# Designing a minibinder against HutD

The target is the HutD protein from Rhizobiaceae. Its binding site is a patch of mostly hydrophobic strand residues, bordered by loops and by acidic side chains near the end of the chain.

Target sequence: MQILRSGTHKRMPWKNGRGETVEIAVFPQGATVDTFDWRVSMATVAEDGAFSVFPGIDRTLSILEGHGMELAIEDREKELLTQASAPYPFPADAPTTARLTDGTITDLNVMTRRGRFVHVVETISVPATIEPTDALTLLLCHHGEMQVTDGESTEILGELDCAILPAGRTATLTGSGHGFVIRLEERL

Starting binder, 66 residues long: MTKEERLIERLEALDKEYKELKEELRRARREGSSEEEVKRIERELRVVLREFIHTVFTLQAHLFAN

Co-folded model of the target and the binder:
Amino acid sequence: MQILRSGTHKRMPWKNGRGETVEIAVFPQGATVDTFDWRVSMATVAEDGAFSVFPGIDRTLSILEGHGMELAIEDREKELLTQASAPYPFPADAPTTARLTDGTITDLNVMTRRGRFVHVVETISVPATIEPTDALTLLLCHHGEMQVTDGESTEILGELDCAILPAGRTATLTGSGHGFVIRLEERL
Amino acid sequence: MTKEERLIERLEALDKEYKELKEELRRARREGSSEEEVKRIERELRVVLREFIHTVFTLQAHLFAN
């Protein structure tokens, strides 16, 4: 398995100094916000405001830190997202505004280009197993520490480390942590 | 060969295989091949793409060790 260590994530401080975007992974390699097929990132959000519109992109948003935010997505009822909420899927090209419930939050974003990839994001806590599928599977450690064994290697994930799981093998998770399983599948 | 050179050769082979399988899938759909044959090609494409992506990240980690 390949590990994307948190110390190597691409950090992009905002020009206004009010936040930071951290890119964990993007495909194709070196793709920009206009050209990616899929992207896994985190953002620090310090103020209420409108989300950027990403034409033809589906996203799933999860709260990693802070007290939460209320999403107002066009044509949907308002949705309160907290750290206890399940990962929340919605179209990234729907007009969306956010209101912070109490102070700065950090969120996890998984984005896919509609028609090229689909994704599913689920929370996971140790101990657990991750069964193999045809999908590309990423494991993000959010809190604590995860030991990941895939039958050939054993790796330890610290906070915000991300594993790319190998094909065709069950991964066994132990330790003290929880995090996210991200599955990415090409639409053919 | 160096590790870098081996990884690049693997990426090129996987890219070629992916393109060939995409052509095969387009032909199978156009010619009305069985659902089973189409699903077989689709599974092979997913495997090849997953291996390509894994190899890209392996090469990236090799070139820019943390």
């Amino acid at each position: 398995m390949q590990i994307l260590r948190s110390g190597t994530h691409k950090r992009m401080p905002w020009k206004n100094g009010r936040g930071e975007t951290v890119e964990i992974a993007v495909f194709p390699q070196g793709a920009t916000v206009d050209t990616f097929d899929w992207r896994v990132s985190m953002a620090t959000v310090a103020e209420d405001g409108a989300f950027s519109v990403f034409p033809g992109i589906d996203r799933t948003l999860s709260i990693l830190e802070g007290h939460g935010m209320e999403l107002a997505i066009e044509d949907r009822e308002k949705e309160l997202l907290t750290q206890a909420s399940a990962p929340y899927p919605f179209p990234a090209d729907a007009p969306t505004t956010a209101r912070l419930t109490d102070g700065t939050i950090t969120d996890l974003n998984v984005m896919t280009r509609r028609g090229r990839f689909v994704h599913v994001v689920e929370t996971i806590s140790v101990p657990a197993t991750i069964e193999p599928t045809d999908a590309l599977t990423l494991l993000l450690c959010h809190h604590g520490e995860m030991q990941v064994t895939d039958g050939e290697s054993t790796e330890i994930l610290g906070e915000l480390d991300c594993a790319i799981l190998p094909a065709g093998r069950t991964a066994t998770l132990t330790g003290s942590g929880h995090g996210f399983v991200i599955r990415l599948e090409e639409r053919l | 060969m160096t590790k870098e050179e081996r990884l690049i050769e693997r990426l090129e082979a996987l890219d070629k295989e992916y393109k060939e399988l995409k052509e095969e899938l387009r032909r199978a759909r156009r010619e009305g091949s069985s659902e089973e044959e189409v699903k077989r090609i689709e599974r092979e494409l997913r495997v090849v793409l997953r291996e390509f992506i894994h190899t890209v990240f392996t090469l990236q980690a090799h070139l820019f060790a943390n």

All structures and binding outcomes here come from computation, not measurement. Each variant carries one binder mutation and is compared with the incumbent, the best design so far. Mutated positions lie in the binder's second helix unless stated otherwise.

1. Q: Gln60 grazes the target's Gln29. Does Gln60Tyr disrupt the binder's association with the target? A: Yes, association is predicted to suffer, and the starting design stays. The variant cannot be placed reliably on the target, so no contacts explain the loss.

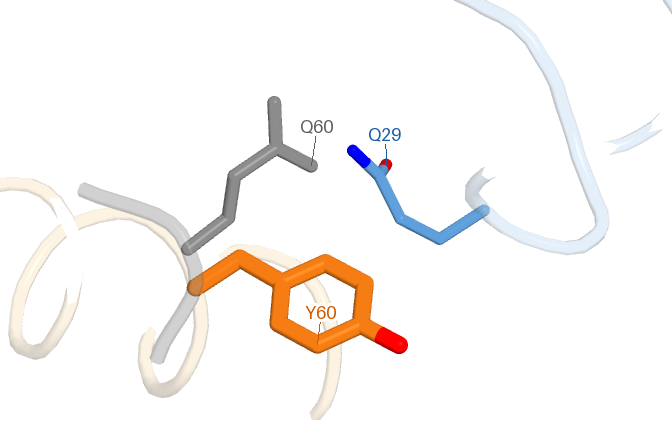
Gln60Tyr, with the old side chain in gray, the new one in orange and the target's Gln29 in blue. Throughout, dashed lines are the polar contacts of just the one model drawn; the text follows the consensus of the predictions, so the two can differ.

2. Q: Ala61 just reaches the target's Gln2. Is Ala61Met positive, negative or null for affinity? A: Negative, the prediction says, so it is dropped. The binding geometry is again uncertain. There may be too little room for a long side chain here.

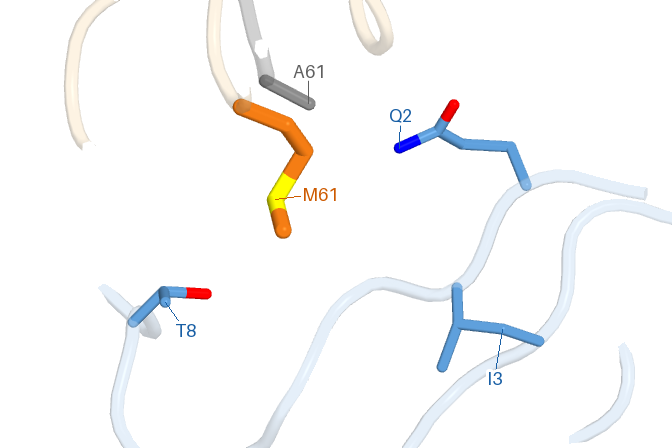
Ala61Met, with target residues Gln2, Ile3 and Thr8.

3. Q: Arg50 hydrogen-bonds to the target's backbone at Thr133 and Asp134 and lies against its Asp134, Leu136 and Ala167. Which direction does affinity move with Arg50Ser? A: Sharply upward in the prediction, making this the incumbent. Serine only brushes the target's Asp134, Ala135, Leu136 and Ala167, while the binder's Val47 now meets Asp134. Arginine's bulk may have held the helix away, costing more than its hydrogen bonds repaid.

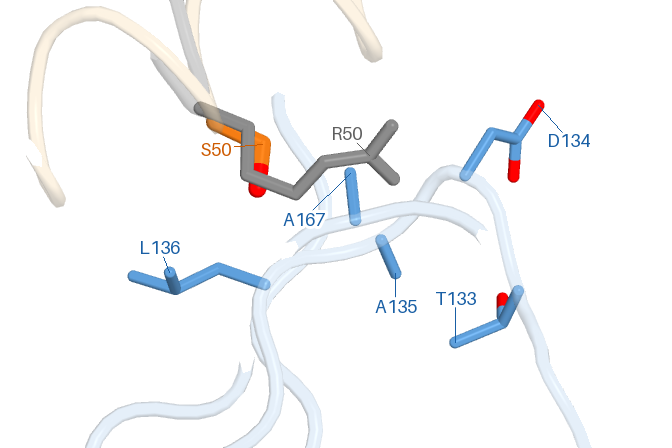
Arg50Ser, with target residues Thr133 to Leu136 and Ala167.

4. Q: Arg46 rests on the target's Asp134, Glu185 and Leu188, forming a salt bridge with Glu185. Should I expect Arg46Glu to boost binding? A: No, expect a steep decline; arginine stays. No dependable bound arrangement emerges, but a negative charge would probably forfeit the salt bridge and repel both acidic neighbors.

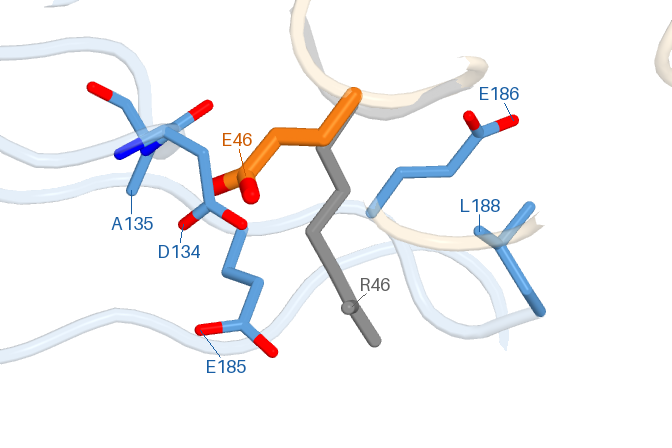
Arg46Glu laid onto the incumbent's pose, with target residues Asp134, Glu185, Glu186 and Leu188.

5. Q: Glu51 makes faint contact with the target's Ala167. Does Glu51Lys disrupt association? A: No, predicted association is essentially unaffected, and Glu51 is retained. Lysine touches Ala167 just as lightly, suggesting that charge here matters little in this incumbent.

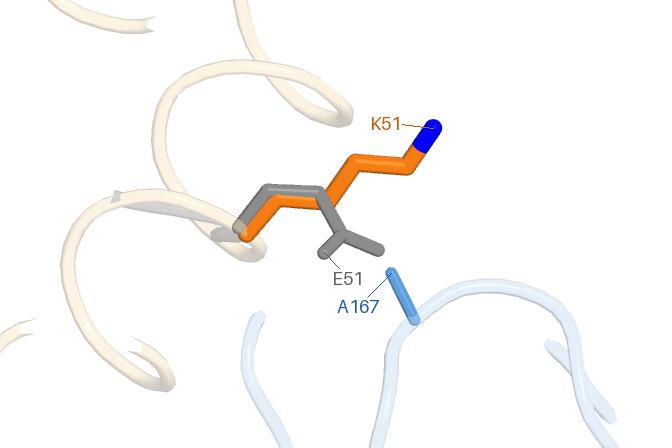
Glu51Lys, with the target's Ala167.

6. Q: Tyr18, in the first helix, hydrogen-bonds to the target's Glu186. How does Tyr18Arg rate for affinity: positive, negative or null? A: Negative, as computed, so tyrosine stays. Arginine scarcely reaches Glu186. The binder's Lys22 gains a salt bridge to that glutamate and its Ile53 meets the target's Trp38, but these apparently cannot replace a well-placed tyrosine.

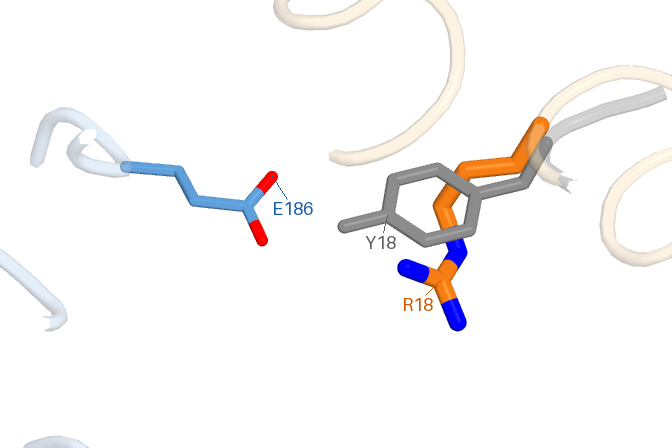
Tyr18Arg, with the target's Glu186.

7. Q: Leu45 leans on the target's last residue, Leu188. Which way does affinity move with Leu45Thr? A: Predicted affinity moves far upward, and Leu45Thr/Arg50Ser becomes the incumbent. Threonine keeps the Leu188 contact. The binder's Ser50 now sits against the target's Pro166 and Ala167 and hydrogen-bonds to the Ala167 backbone, while binder Val47 leaves target Asp134. The smaller side chain may let the helix settle differently.

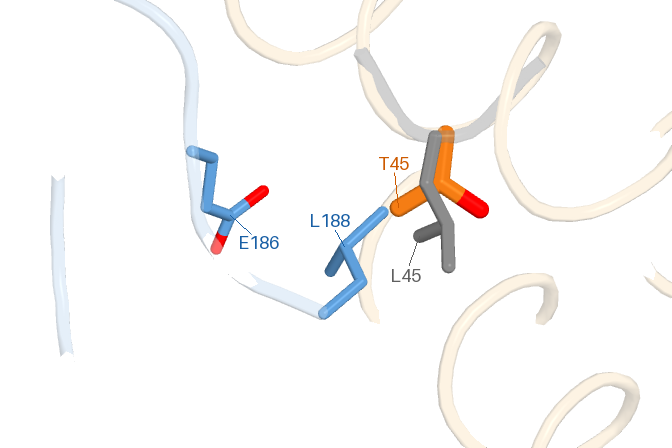
Leu45Thr, with target residues Glu186 and Leu188.

8. Q: Arg46 still touches the target's Asp134, Glu185 and Leu188, and now hydrogen-bonds to its Glu186 backbone. Should I expect Arg46Lys to boost binding? A: No, expect little change; the incumbent stands. Lysine keeps the Glu185 salt bridge and Leu188 contact, loses the others and comes near the target's like-charged Arg187. Elsewhere, binder Leu25 and Val56 reach target Leu188 and Gln29 respectively, while binder His54 leaves target Met1. Given the result with glutamate, positive charge seems the main requirement.

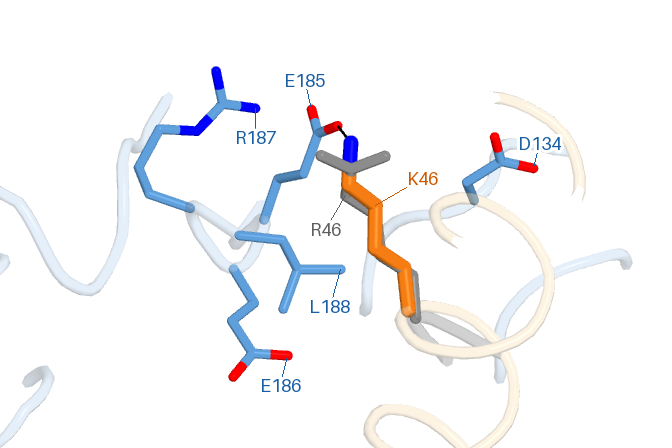
Arg46Lys, with target residues Asp134 and Glu185 to Leu188.

9. Q: Glu42 also lies against the target's Leu188. Does Glu42Leu disrupt association? A: Yes, modelled association is badly disrupted, so glutamate stays. Leucine still touches Leu188, but the binder's Arg46 no longer does. Binder Ser50 loses the target's Pro166 and moves its hydrogen bond from the backbone of target Ala167 to that of Leu136. The harm may come from this wider shift.

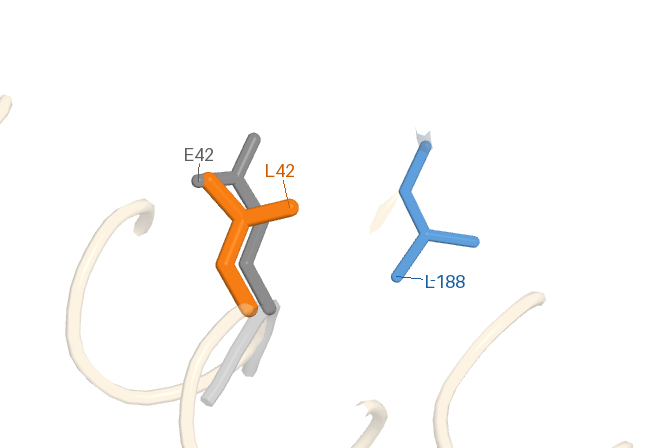
Glu42Leu, with the target's Leu188.

10. Q: His54 contacts the target's Met1, Ile164 and Pro166 and hydrogen-bonds to its Gln2 backbone. Is His54Val positive, negative or null for affinity? A: Positive, by prediction, and the mutation joins the incumbent. Valine keeps only Ile164 and Pro166, nonpolar partners that plausibly suit a compact hydrophobic side chain. Binder Glu51 gains a salt bridge to target Arg169, and binder Leu25 and Val56 meet target Leu188 and Gln29, although binder Leu49 loses target Phe117.

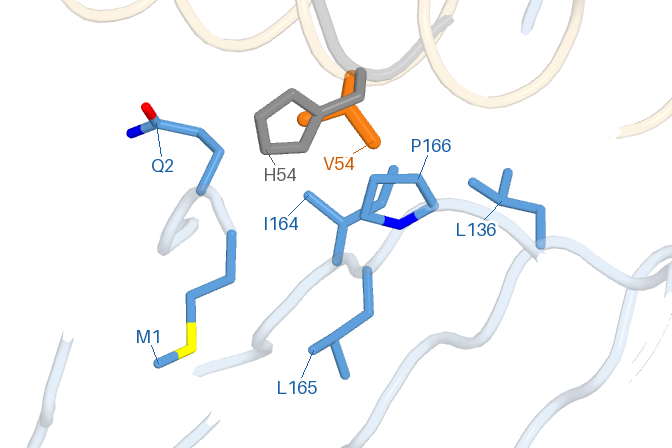
His54Val, with target residues Met1, Gln2, Ile164 and Pro166.

11. Q: Phe52 sits against the target's Phe27. Where does affinity go with Phe52Tyr? A: Nowhere much in the prediction, so phenylalanine stays. Tyrosine makes the same contact, and its hydroxyl appears to add nothing.

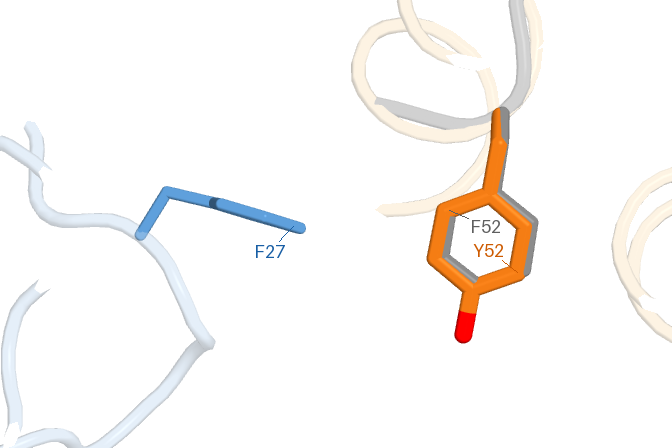
Phe52Tyr, with the target's Phe27.

12. Q: Arg29, in the first helix, hydrogen-bonds to the backbone of the target's Leu188. Should I expect Arg29Leu to boost binding? A: No, expect about the same, and the incumbent is kept. Leucine finds no lasting target contact, so the lost bond, perhaps exposed to water, seems to be worth little.

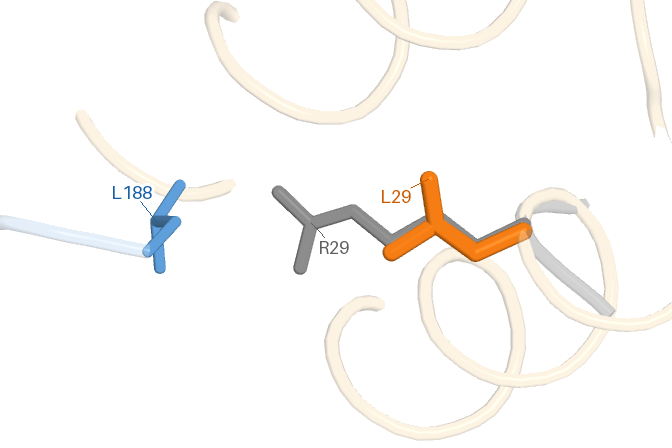
Arg29Leu, with the target's Leu188.

13. Q: With Val54 in the binder, Arg46 forms salt bridges to both Asp134 and Glu185 of the target. Does Arg46Lys disrupt association in this setting? A: No, computed association is about unchanged, and arginine remains. Lysine bridges only to Glu185, touches the target's Glu186 and Leu188 without the backbone hydrogen bond, and again approaches its Arg187. Pairing with Glu185 appears to be enough.

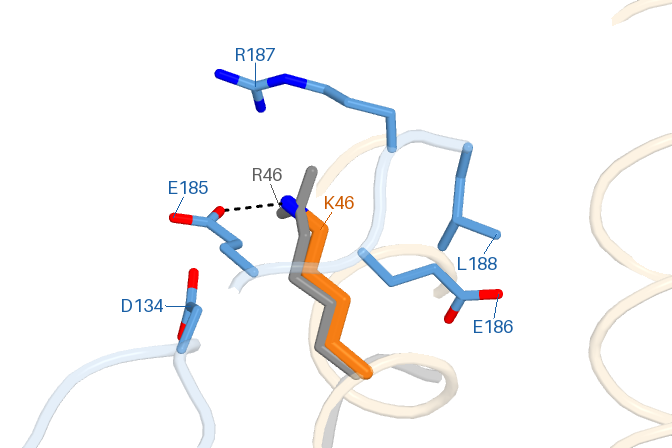
Arg46Lys, with the target's Asp134, Glu185, Glu186, Arg187 and Leu188.

14. Q: Phe64, near the binder's end, rests on the target's Thr8. How does Phe64Leu rate for affinity: positive, negative or null? A: Null, as modelled, so it is not carried forward. Leucine has no stable target partner, while binder Gln60 gains a hydrogen bond to target Gln29. Either the ring contributes little or the new bond offsets its loss.

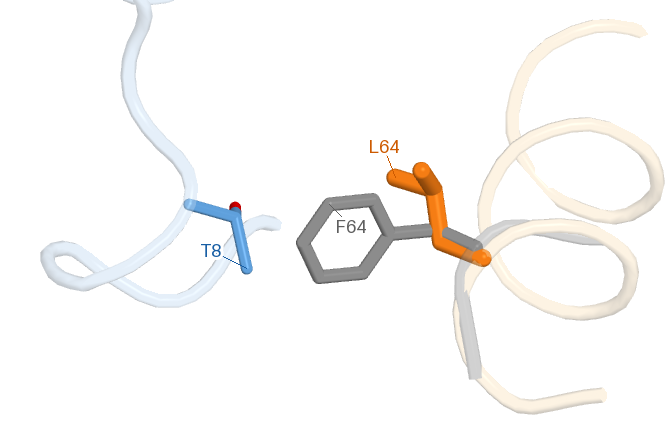
Phe64Leu, with the target's Thr8.

15. Q: Val56 touches the target's Gln29. Which direction does affinity move with Val56Ile? A: It is predicted to stay about level, and valine is kept. Isoleucine meets the same residue, and its extra carbon finds no new partner.

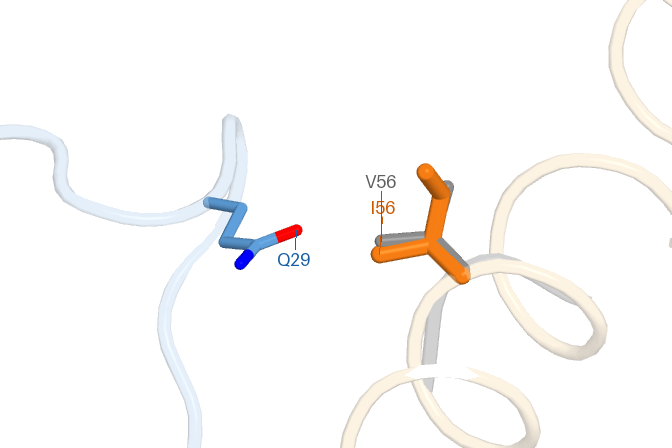
Val56Ile, with the target's Gln29.

The best design overall is Leu45Thr/Arg50Ser/His54Val, which has a confidently modelled interface and is predicted to bind far better than the start.

Final sequence: MTKEERLIERLEALDKEYKELKEELRRARREGSSEEEVKRIERETRVVLSEFIVTVFTLQAHLFAN

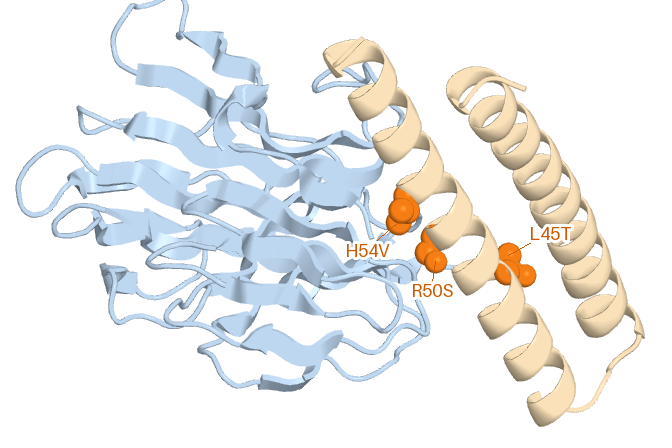
The final complex, with the target in pale blue, the binder in pale orange and the side chains that differ from the start as orange spheres.

What, then, does this target want from a binder? The predictions favor a second helix with compact side chains at three places: threonine at 45 beside the target's Leu188, serine at 50 bonding to its Ala167 backbone, and valine at 54 on its Ile164 and Pro166. They also favor arginine or lysine at 46 facing the target's Glu185, glutamate over leucine at 42, and tyrosine over arginine at 18, opposite its Glu186.

Either phenylalanine or tyrosine serves at 52 against the target's Phe27. The binder's Ile53 and Phe57 cover the target's hydrophobic strands, though no variant tests them. Positions 29, 51, 56 and 64 tolerate the mutations tried, but the test at 51 precedes its salt bridge to target Arg169. The predictions argue against a negative charge at 46, arginine at 50, and the larger tyrosine at 60 or methionine at 61.